An arginine on one of the target's strands is the landmark of this site, which also includes a helix bearing two glutamates and a leucine, and several loop residues. The target is a STAS/SEC14 domain-containing protein from Paracoccaceae, and the binder is a nanobody.

Target sequence: MPHRYRIQPERELATFLFNGKLTVAEGAELFLDYVRAADFNPQHVMLCDARGVTEIEASFLSIFTKVARLAPELSRFRHPVVSVVLVSNQTVFGYVRMLEQILDMTTVIKMRPVWTEEEALALAGRTELSFASLFAT

Starting nanobody: QVQLVESGGGLVQAEGSLRLSCLVSGDDIDDAALGWYRQAPGKQREFVAKIAVYRPPAYADSVRGRFTISKDNSKKTLYLQMGSLQPEDTAVYYCKLARNGVYWGQGTQVTVSS

The two are predicted to dock like this:
Amino acid sequence: MPHRYRIQPERELATFLFNGKLTVAEGAELFLDYVRAADFNPQHVMLCDARGVTEIEASFLSIFTKVARLAPELSRFRHPVVSVVLVSNQTVFGYVRMLEQILDMTTVIKMRPVWTEEEALALAGRTELSFASLFAT
Amino acid sequence: QVQLVESGGGLVQAEGSLRLSCLVSGDDIDDAALGWYRQAPGKQREFVAKIAVYRPPAYADSVRGRFTISKDNSKKTLYLQMGSLQPEDTAVYYCKLARNGVYWGQGTQVTVSS
């Protein structure tokens, strides 16, 4: 599975891992699966590792349209929560910035693209020194 | 240029109190992740207290109930009120900010005598 999530209730955290080609439909399907999970909590911080993404199939319009269609699920987030996205290239960074702006207009989810594990962990409120233990299966 | 400057350290007797300050220049602290860490001689730097983005304060078990972290966004200052100090609290205390990068202060020495 190139794209997956894991809910860690004891850490009040959800981790997301993305690898390879990522489409808007795949991202939306994963998010729906997450929000519908039995242990979903909208106050959990979302920590995303997108360093493995090699290609994104998306446009502003396709992202905007998908976010609009997900409004019922996004409305379940009623308090500000951070979604931290660790990236490794400018193209992915640009798409994350685009999604951040769209989410800022319509939701309380505050998406933050970052370039290092240290910054990602700090913004996610973690004291661990690396992603290893948080993303272990 | 982001800079963090700690102050308020010093020598204090056991059971005493100190208040540390961390002045941030070059960035805002409103949406920042903020924390205090400490390092005793010969030991690794350890977590003390934090204010994560949009989260209430959290503490290491060793200081919970004795230390209080707070901030003043308008003064761009992070605080650590330390009470019931013990010799084991002796360390250099560092503040940390993550917002548009990760930054550490230079540290301030806290020495608790018995």

All structures and mutation effects here come from computation, not from experiment. Numbering runs sequentially along each chain and follows no antibody scheme.

In the starting model, that arginine, Arg112, hydrogen bonds to the backbones of the binder's Asp31 in CDR1 and Arg99 in CDR3. Target Leu123 meets binder Ala33 and Ala98, while CDR3 also lies against target Glu118 and Glu119, and CDR2 reaches the target's loops. Each step mutates the best design so far, called the parent.

## Step 1: A52H+R55L

The CDR2 pair A52H+R55L is predicted to be severely damaging. In the parent, Ala52 only grazes target Gly125, and Arg55 hydrogen bonds to the backbone of target Gln43. A leucine side chain cannot make that bond, and histidine may be too bulky for the alanine's place. The variant has no reliable pose, so either mutation could be responsible, and neither is kept.

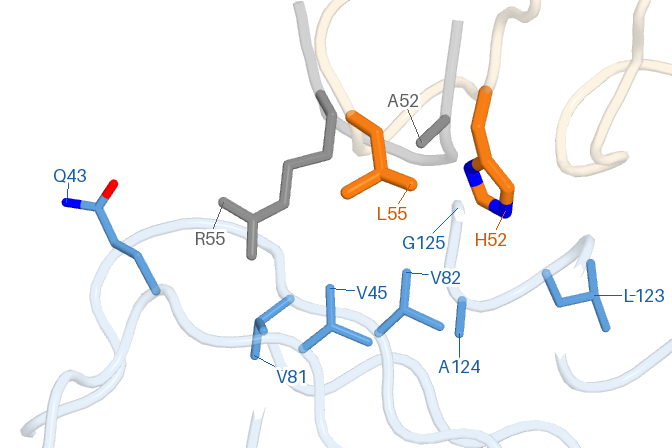
R55L and A52H near target Gln43, Val45, Leu123 and Gly125, with old side chains in gray, new ones in orange and target residues in blue. Each close-up shows one of several predicted models, with close polar atoms joined by dashes; the text follows the consensus of the predictions, so the two can differ.

## Step 2: K50H+G101N

Combining K50H in CDR2 with G101N in CDR3 is also predicted to be very damaging, and the complex cannot be modelled with confidence. The parent's Lys50 rests on target Gly125 and bonds to its backbone, while its Gly101 makes a backbone hydrogen bond to target Glu119. Histidine has less reach than lysine, and replacing glycine may strain CDR3, but the two effects cannot be separated.

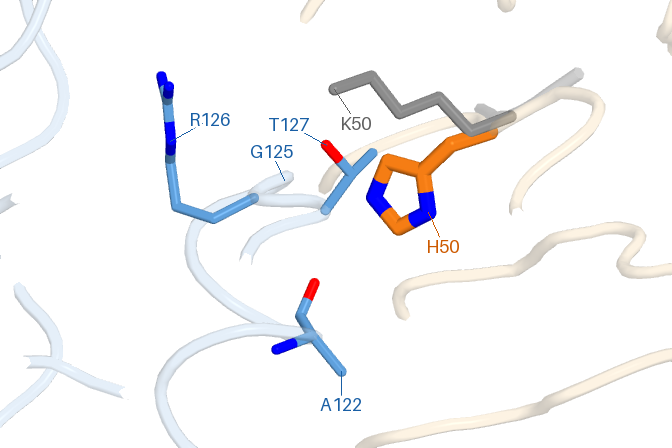
K50H beside target Ala122, Gly125, Arg126 and Thr127.

## Step 3: V53K+R55Q

For V53K+R55Q, the prediction is a strongly damaging effect, with no dependable binding pose. Binder Val53 in CDR2 lightly touches target Arg112 and Leu123, so lysine would bring a positive charge near both another cation and a hydrophobic side chain. Glutamine at binder position 55 can donate a hydrogen bond but may fall short of the target's Gln43 backbone. The starting design remains the parent.

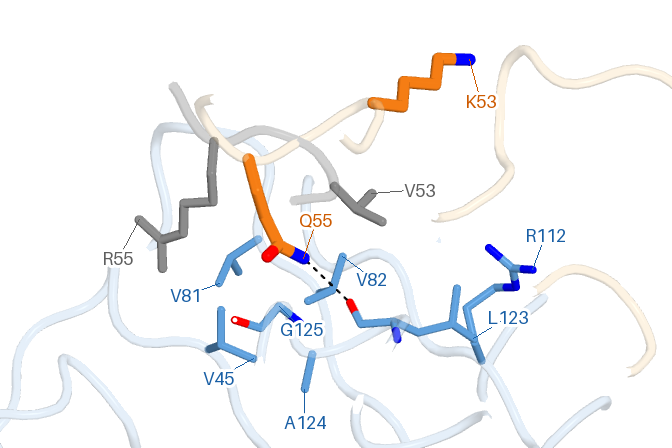
R55Q and V53K with target Val45, Val82, Arg112 and Leu123.

## Step 4: V53I+Y54F

V53I+Y54F, both in CDR2, is predicted to be advantageous. With one more carbon, Ile53 settles against target Leu123, which valine only brushed. Phe54 retains the tyrosine's contacts with target Pro80 and Lys110 and adds Val81.

Both mutations make the loop more hydrophobic, which plausibly suits a surface of leucine, proline, valine and the aliphatic stem of a lysine. The credit belongs to the pair, and both are carried forward in the new parent.

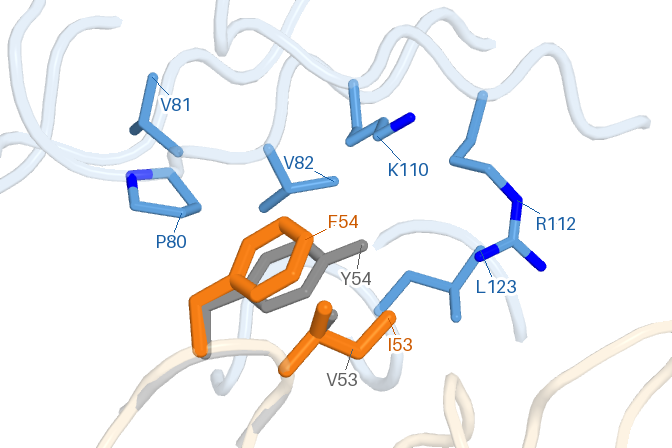
Y54F and V53I among target Pro80, Val81, Lys110 and Leu123.

## Step 5: K50S+V102D

On this parent, K50S+V102D is predicted to be highly damaging, and no trustworthy pose emerges. Serine is probably too short to reproduce the bond from binder Lys50 to target Gly125. In CDR3, Val102 lies against target Glu118 and Glu119, so aspartate would put a negative charge beside two others, a likely source of repulsion.

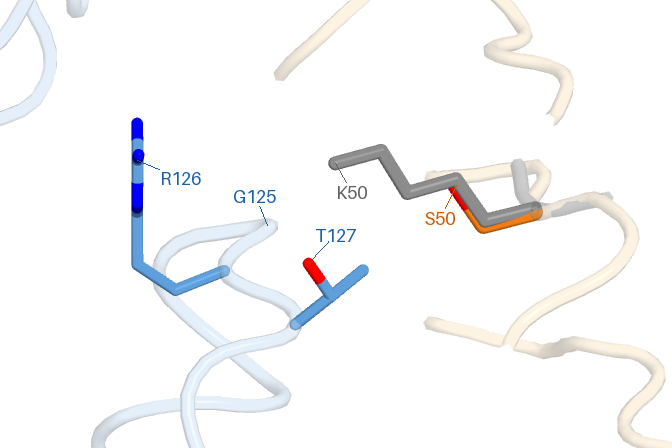
K50S laid onto the parent's pose, near target Gly125, Arg126 and Thr127.

## Step 6: F54K

F54K alone is predicted to be severely damaging. The parent's Phe54 ring covers target Pro80, Val81 and Lys110, whereas the lysine variant cannot be placed reliably. A flexible, charged chain is presumably a poor substitute for a flat nonpolar face, especially next to the target's own lysine.

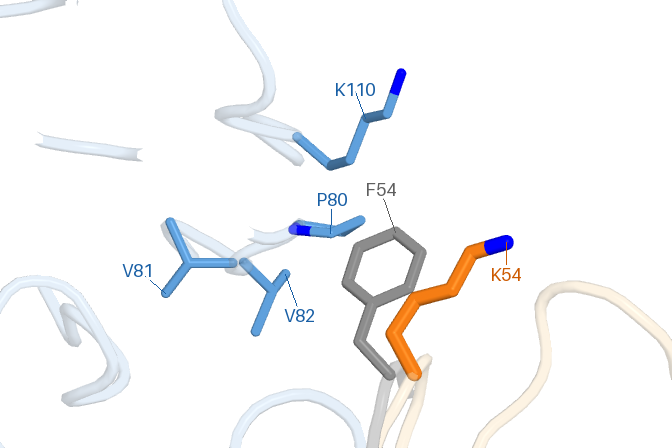
F54K with target Pro80, Val81, Val82 and Lys110.

## Step 7: R55F+A98F

Together, R55F and A98F are predicted to be very damaging, leaving the binding mode uncertain. Phenylalanine at binder position 55 has no side-chain donor for the backbone of target Gln43. In CDR3, the small Ala98 already touches target Leu123, so there may be no room for a ring. Either problem could account for the result.

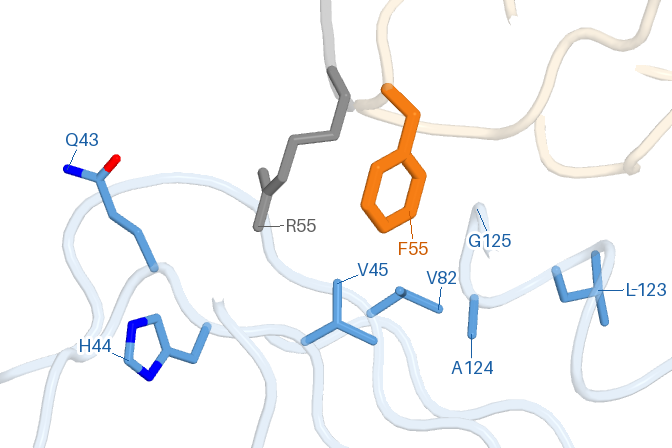
R55F near target Gln43, His44, Val45 and Leu123.

## Step 8: V102Y

A strongly damaging effect is predicted for V102Y. The parent's compact Val102 fits against Glu118 and Glu119 on the target helix. Tyrosine adds no charge, so its size or shape is the likelier problem, although there is no credible pose in which to check that.

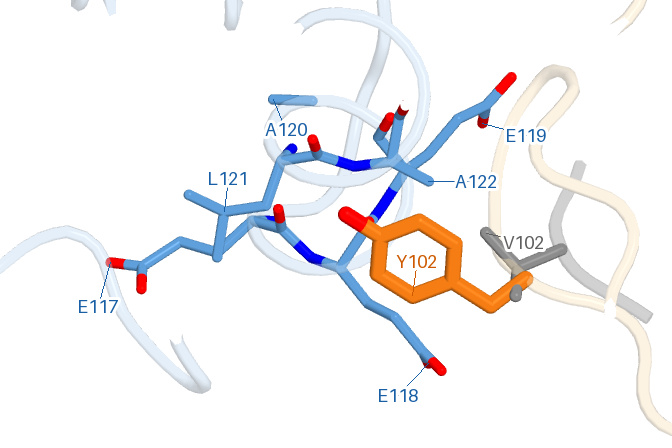
V102Y superimposed on the parent's pose, beside target Glu118, Glu119 and Ala122.

## Step 9: R55K

R55K is predicted to be tolerated, with essentially no change. Lys55 makes the same hydrogen bond to the backbone of target Gln43, and binder Ala98 picks up a contact with target Ala122. A long, positively charged donor seems sufficient here, without arginine's guanidinium group. With no clear gain, the parent keeps Arg55.

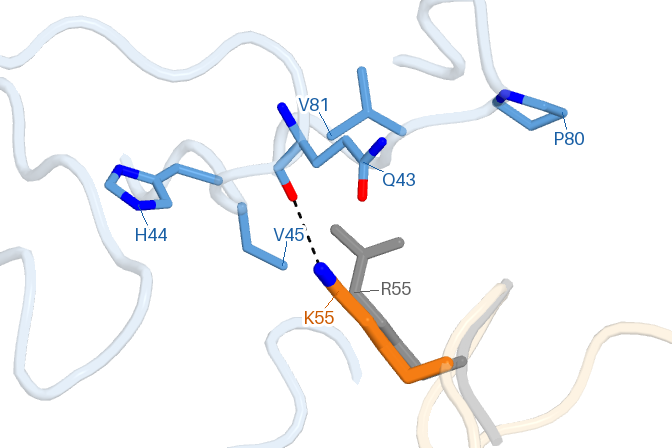
R55K alongside target Gln43, His44 and Val45.

## Step 10: K50S

By itself, K50S is predicted to be tolerated and about neutral, so Lys50 stays. Serine gives up the bond to target Gly125 and finds no stable contact of its own. Elsewhere, binder Ala33 and Lys96 gain contacts with target Ala122 and Glu118, respectively. Binder Ala98 leaves target Leu123, and binder Arg99 loses its backbone bond to target Arg112 while their positive charges draw close.

The Gly125 bond therefore looks dispensable, which points to V102D as the main cause of the damage in step 5.

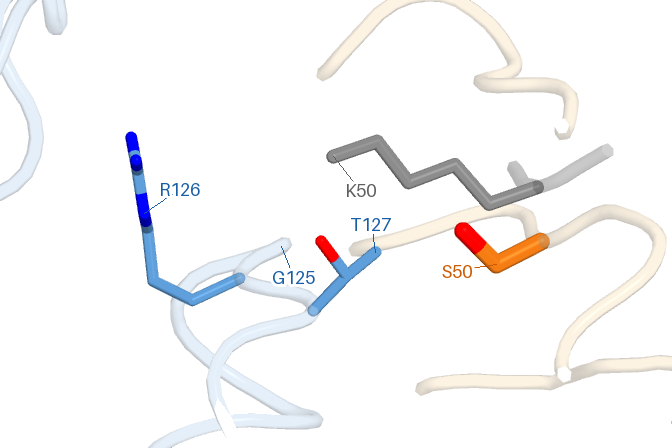
K50S next to target Gly125, Arg126 and Thr127.

## Step 11: F54D+N100M

F54D+N100M is predicted to be highly damaging, and the model cannot settle on a complex. Aspartate might seem a partner for target Lys110, but it removes the binder's ring and sets a charge against target Pro80 and Val81. In CDR3, Asn100 only skims target Glu119, though that does not rule out a cost from methionine.

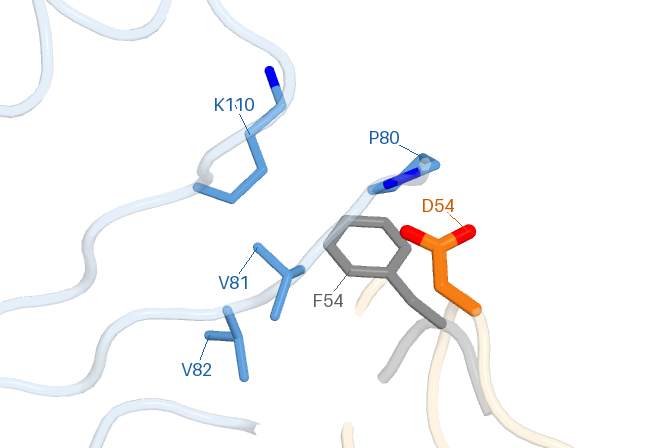
F54D overlaid on the parent's pose, with target Pro80, Val81 and Lys110.

## Step 12: R55P

The single mutation R55P is predicted to be severely damaging, with no convincing pose. Proline cannot donate the hydrogen bond that binder Arg55 makes to target Gln43, and it also constrains the CDR2 backbone. The contrast with lysine fits a need for a long donor, but a distorted loop could contribute too.

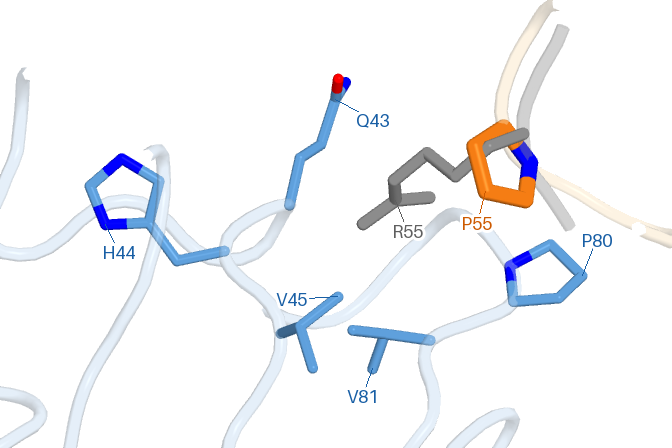
R55P placed on the parent's pose, near target Gln43, His44 and Val45.

## Step 13: K50R+N100T

K50R+N100T is predicted to be strongly damaging. Binder Arg50 still bonds to the backbone of target Gly125 and also leans on that residue. Thr100 grazes target Glu119 as asparagine did, and binder Arg55 gains a contact with target Glu12. These contacts do not explain so large a loss.

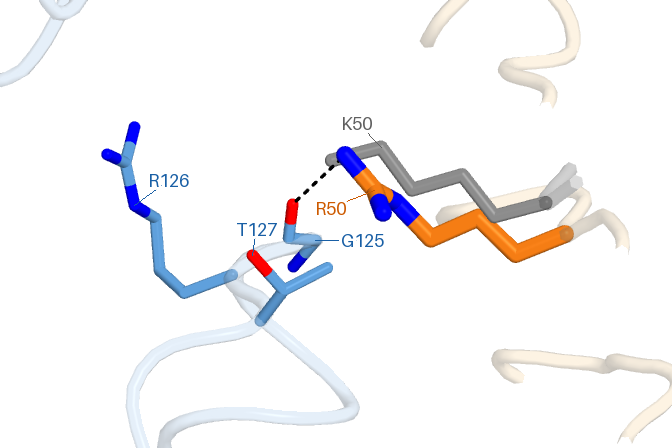
K50R with target Gly125, Arg126 and Thr127.

## Step 14: K50I+F54Y

Pairing K50I with the reversion F54Y is predicted to be damaging. Binder Ile50 loses the hydrogen bond and makes only glancing contact with target Ala122 and Gly125. Tyr54 holds target Pro80 and Lys110 but loses Val81. Binder Ile53 shifts from target Leu123 to Val82, while binder Ala33 and Arg55 gain target Ala122 and Val45, respectively.

As in step 4, the favored design is the one with the Val81 and Leu123 contacts from CDR2, but neither step isolates the tyrosine hydroxyl.

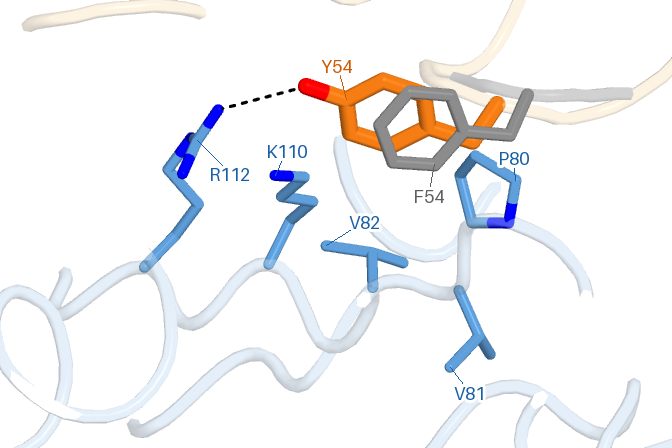
F54Y among target Pro80, Val81, Val82 and Lys110.

## Step 15: N100A

For N100A, the predicted effect is very damaging. Binder Asn100 has only marginal contact with target Glu119, and alanine is similarly peripheral, brushing target Arg112 and Glu119. The one visible loss is in another loop, where binder Ile53 comes off target Leu123.

Direct contacts explain little here. Asparagine may help shape CDR3 and so seat the whole nanobody, in which case its replacement could also have contributed in steps 11 and 13.

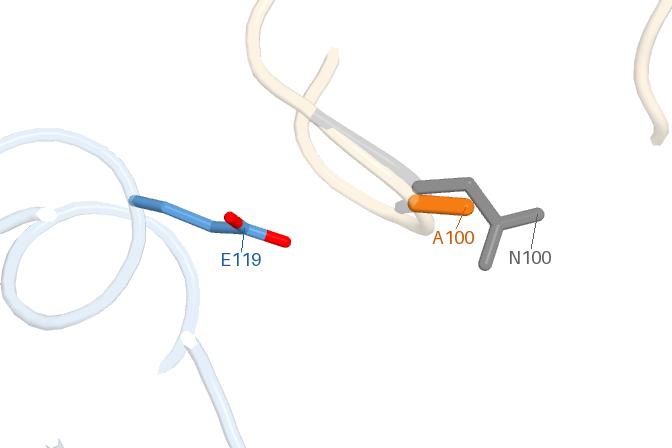
N100A beside target Glu119.

## Step 16: F54L

F54L is predicted to be damaging, though less so than lysine at the same position. Binder Leu54 preserves the contacts with target Pro80 and Val81 but no longer reaches Lys110. Hydrophobicity apparently does part of the job, while the broader ring spans all three residues.

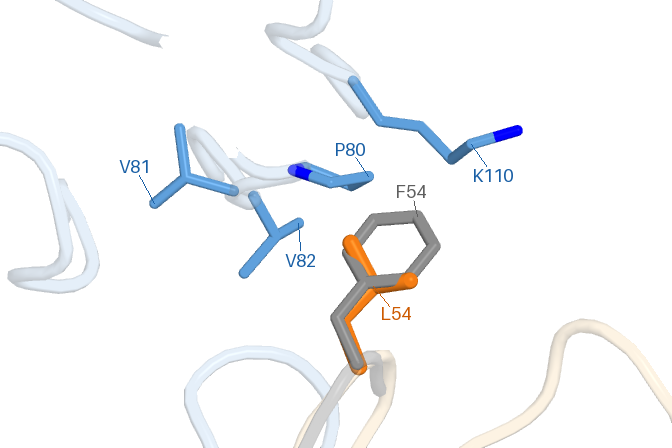
F54L near target Pro80, Val81 and Lys110.

## Step 17: F54V+R99K

A damaging result is predicted for F54V+R99K, so the step 4 design remains the parent. Like leucine, Val54 contacts target Pro80 and Val81 and misses Lys110. In CDR3, Lys99 lacks the arginine's backbone bond to target Arg112 and merely brushes Glu119. Binder Asp31 also loses its bond to Arg112, while binder Asn100 gains a backbone bond to target Glu119. The cost could come from either part of the interface.

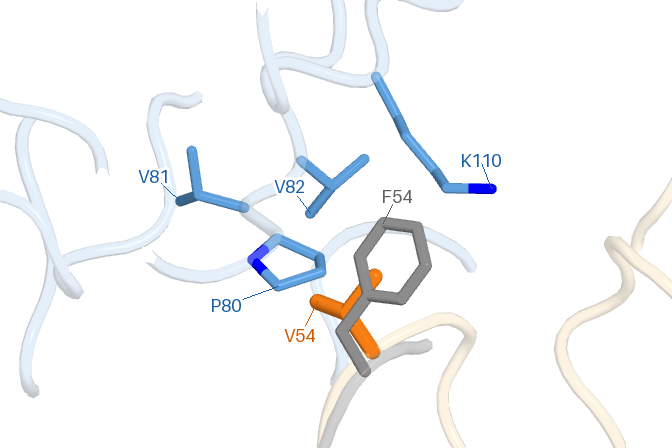
F54V with target Pro80, Val81, Val82 and Lys110.

## Step 18: I53P

I53P is predicted to be advantageous and is kept. Binder Pro53 rests on target Leu123, as isoleucine did, and the differences appear elsewhere. Binder Ala33, Lys50 and Lys96 gain contacts with target Ala122, Thr127 and Glu118, respectively. In exchange, binder Ala98 leaves target Leu123, and binder Arg99 loses its backbone bond to target Arg112.

Proline may stiffen CDR2 in a suitable shape while preserving a nonpolar contact. That remains an inference, and a similar exchange of contacts brings no gain in step 10.

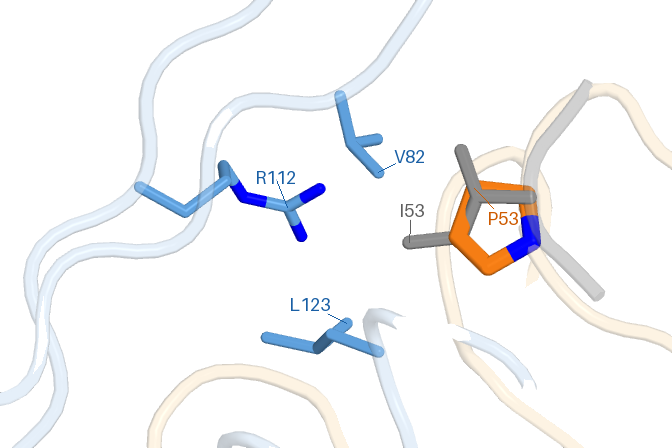
I53P beside target Val82, Arg112 and Leu123.

## The design and its interface

The best design overall is the one from step 18. It differs from the start by V53P+Y54F, is predicted to improve on it, and has a confidently modelled interface.

Final nanobody: QVQLVESGGGLVQAEGSLRLSCLVSGDDIDDAALGWYRQAPGKQREFVAKIAPFRPPAYADSVRGRFTISKDNSKKTLYLQMGSLQPEDTAVYYCKLARNGVYWGQGTQVTVSS

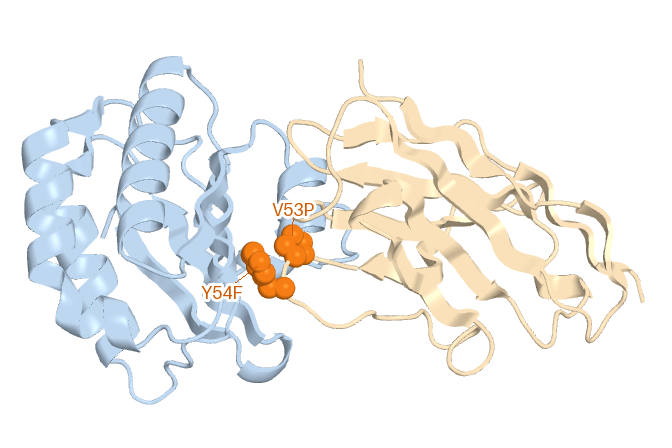
The whole final complex, with the target in pale blue, the binder in pale orange and side chains that differ from the start as orange spheres.

The predictions favor a nonpolar pair in the binder's CDR2, followed by a long cationic donor. Position 53 does best with proline against target Leu123, and position 54 with phenylalanine across target Pro80, Val81 and Lys110. At position 55, either arginine or lysine reaches the backbone of target Gln43. Binder Lys50 contacts target Gly125 and Thr127, although serine is tolerated there in an earlier parent.

In CDR3, the predictions favor keeping Asn100 and a compact, uncharged residue such as valine at 102. In the final model, the backbones of binder Asn100 and Gly101 bond to target Glu119, and binder Lys96 forms a salt bridge with target Glu118. Binder Asp31, Ala33 and framework Phe47 complete the interface at target Arg112, Ala122/Leu123 and Thr127, respectively, but like Lys96 they are never mutated.

The changes to avoid, by these predictions, are charged or smaller side chains at binder position 54, proline at 55, an acidic or bulky residue at 102, and replacement of Asn100, however slight its contacts look. Other uncharged residues at 55, lysine at 53 and added bulk at 52, 98 or 101 are also suspect, though each is tested only alongside a second mutation.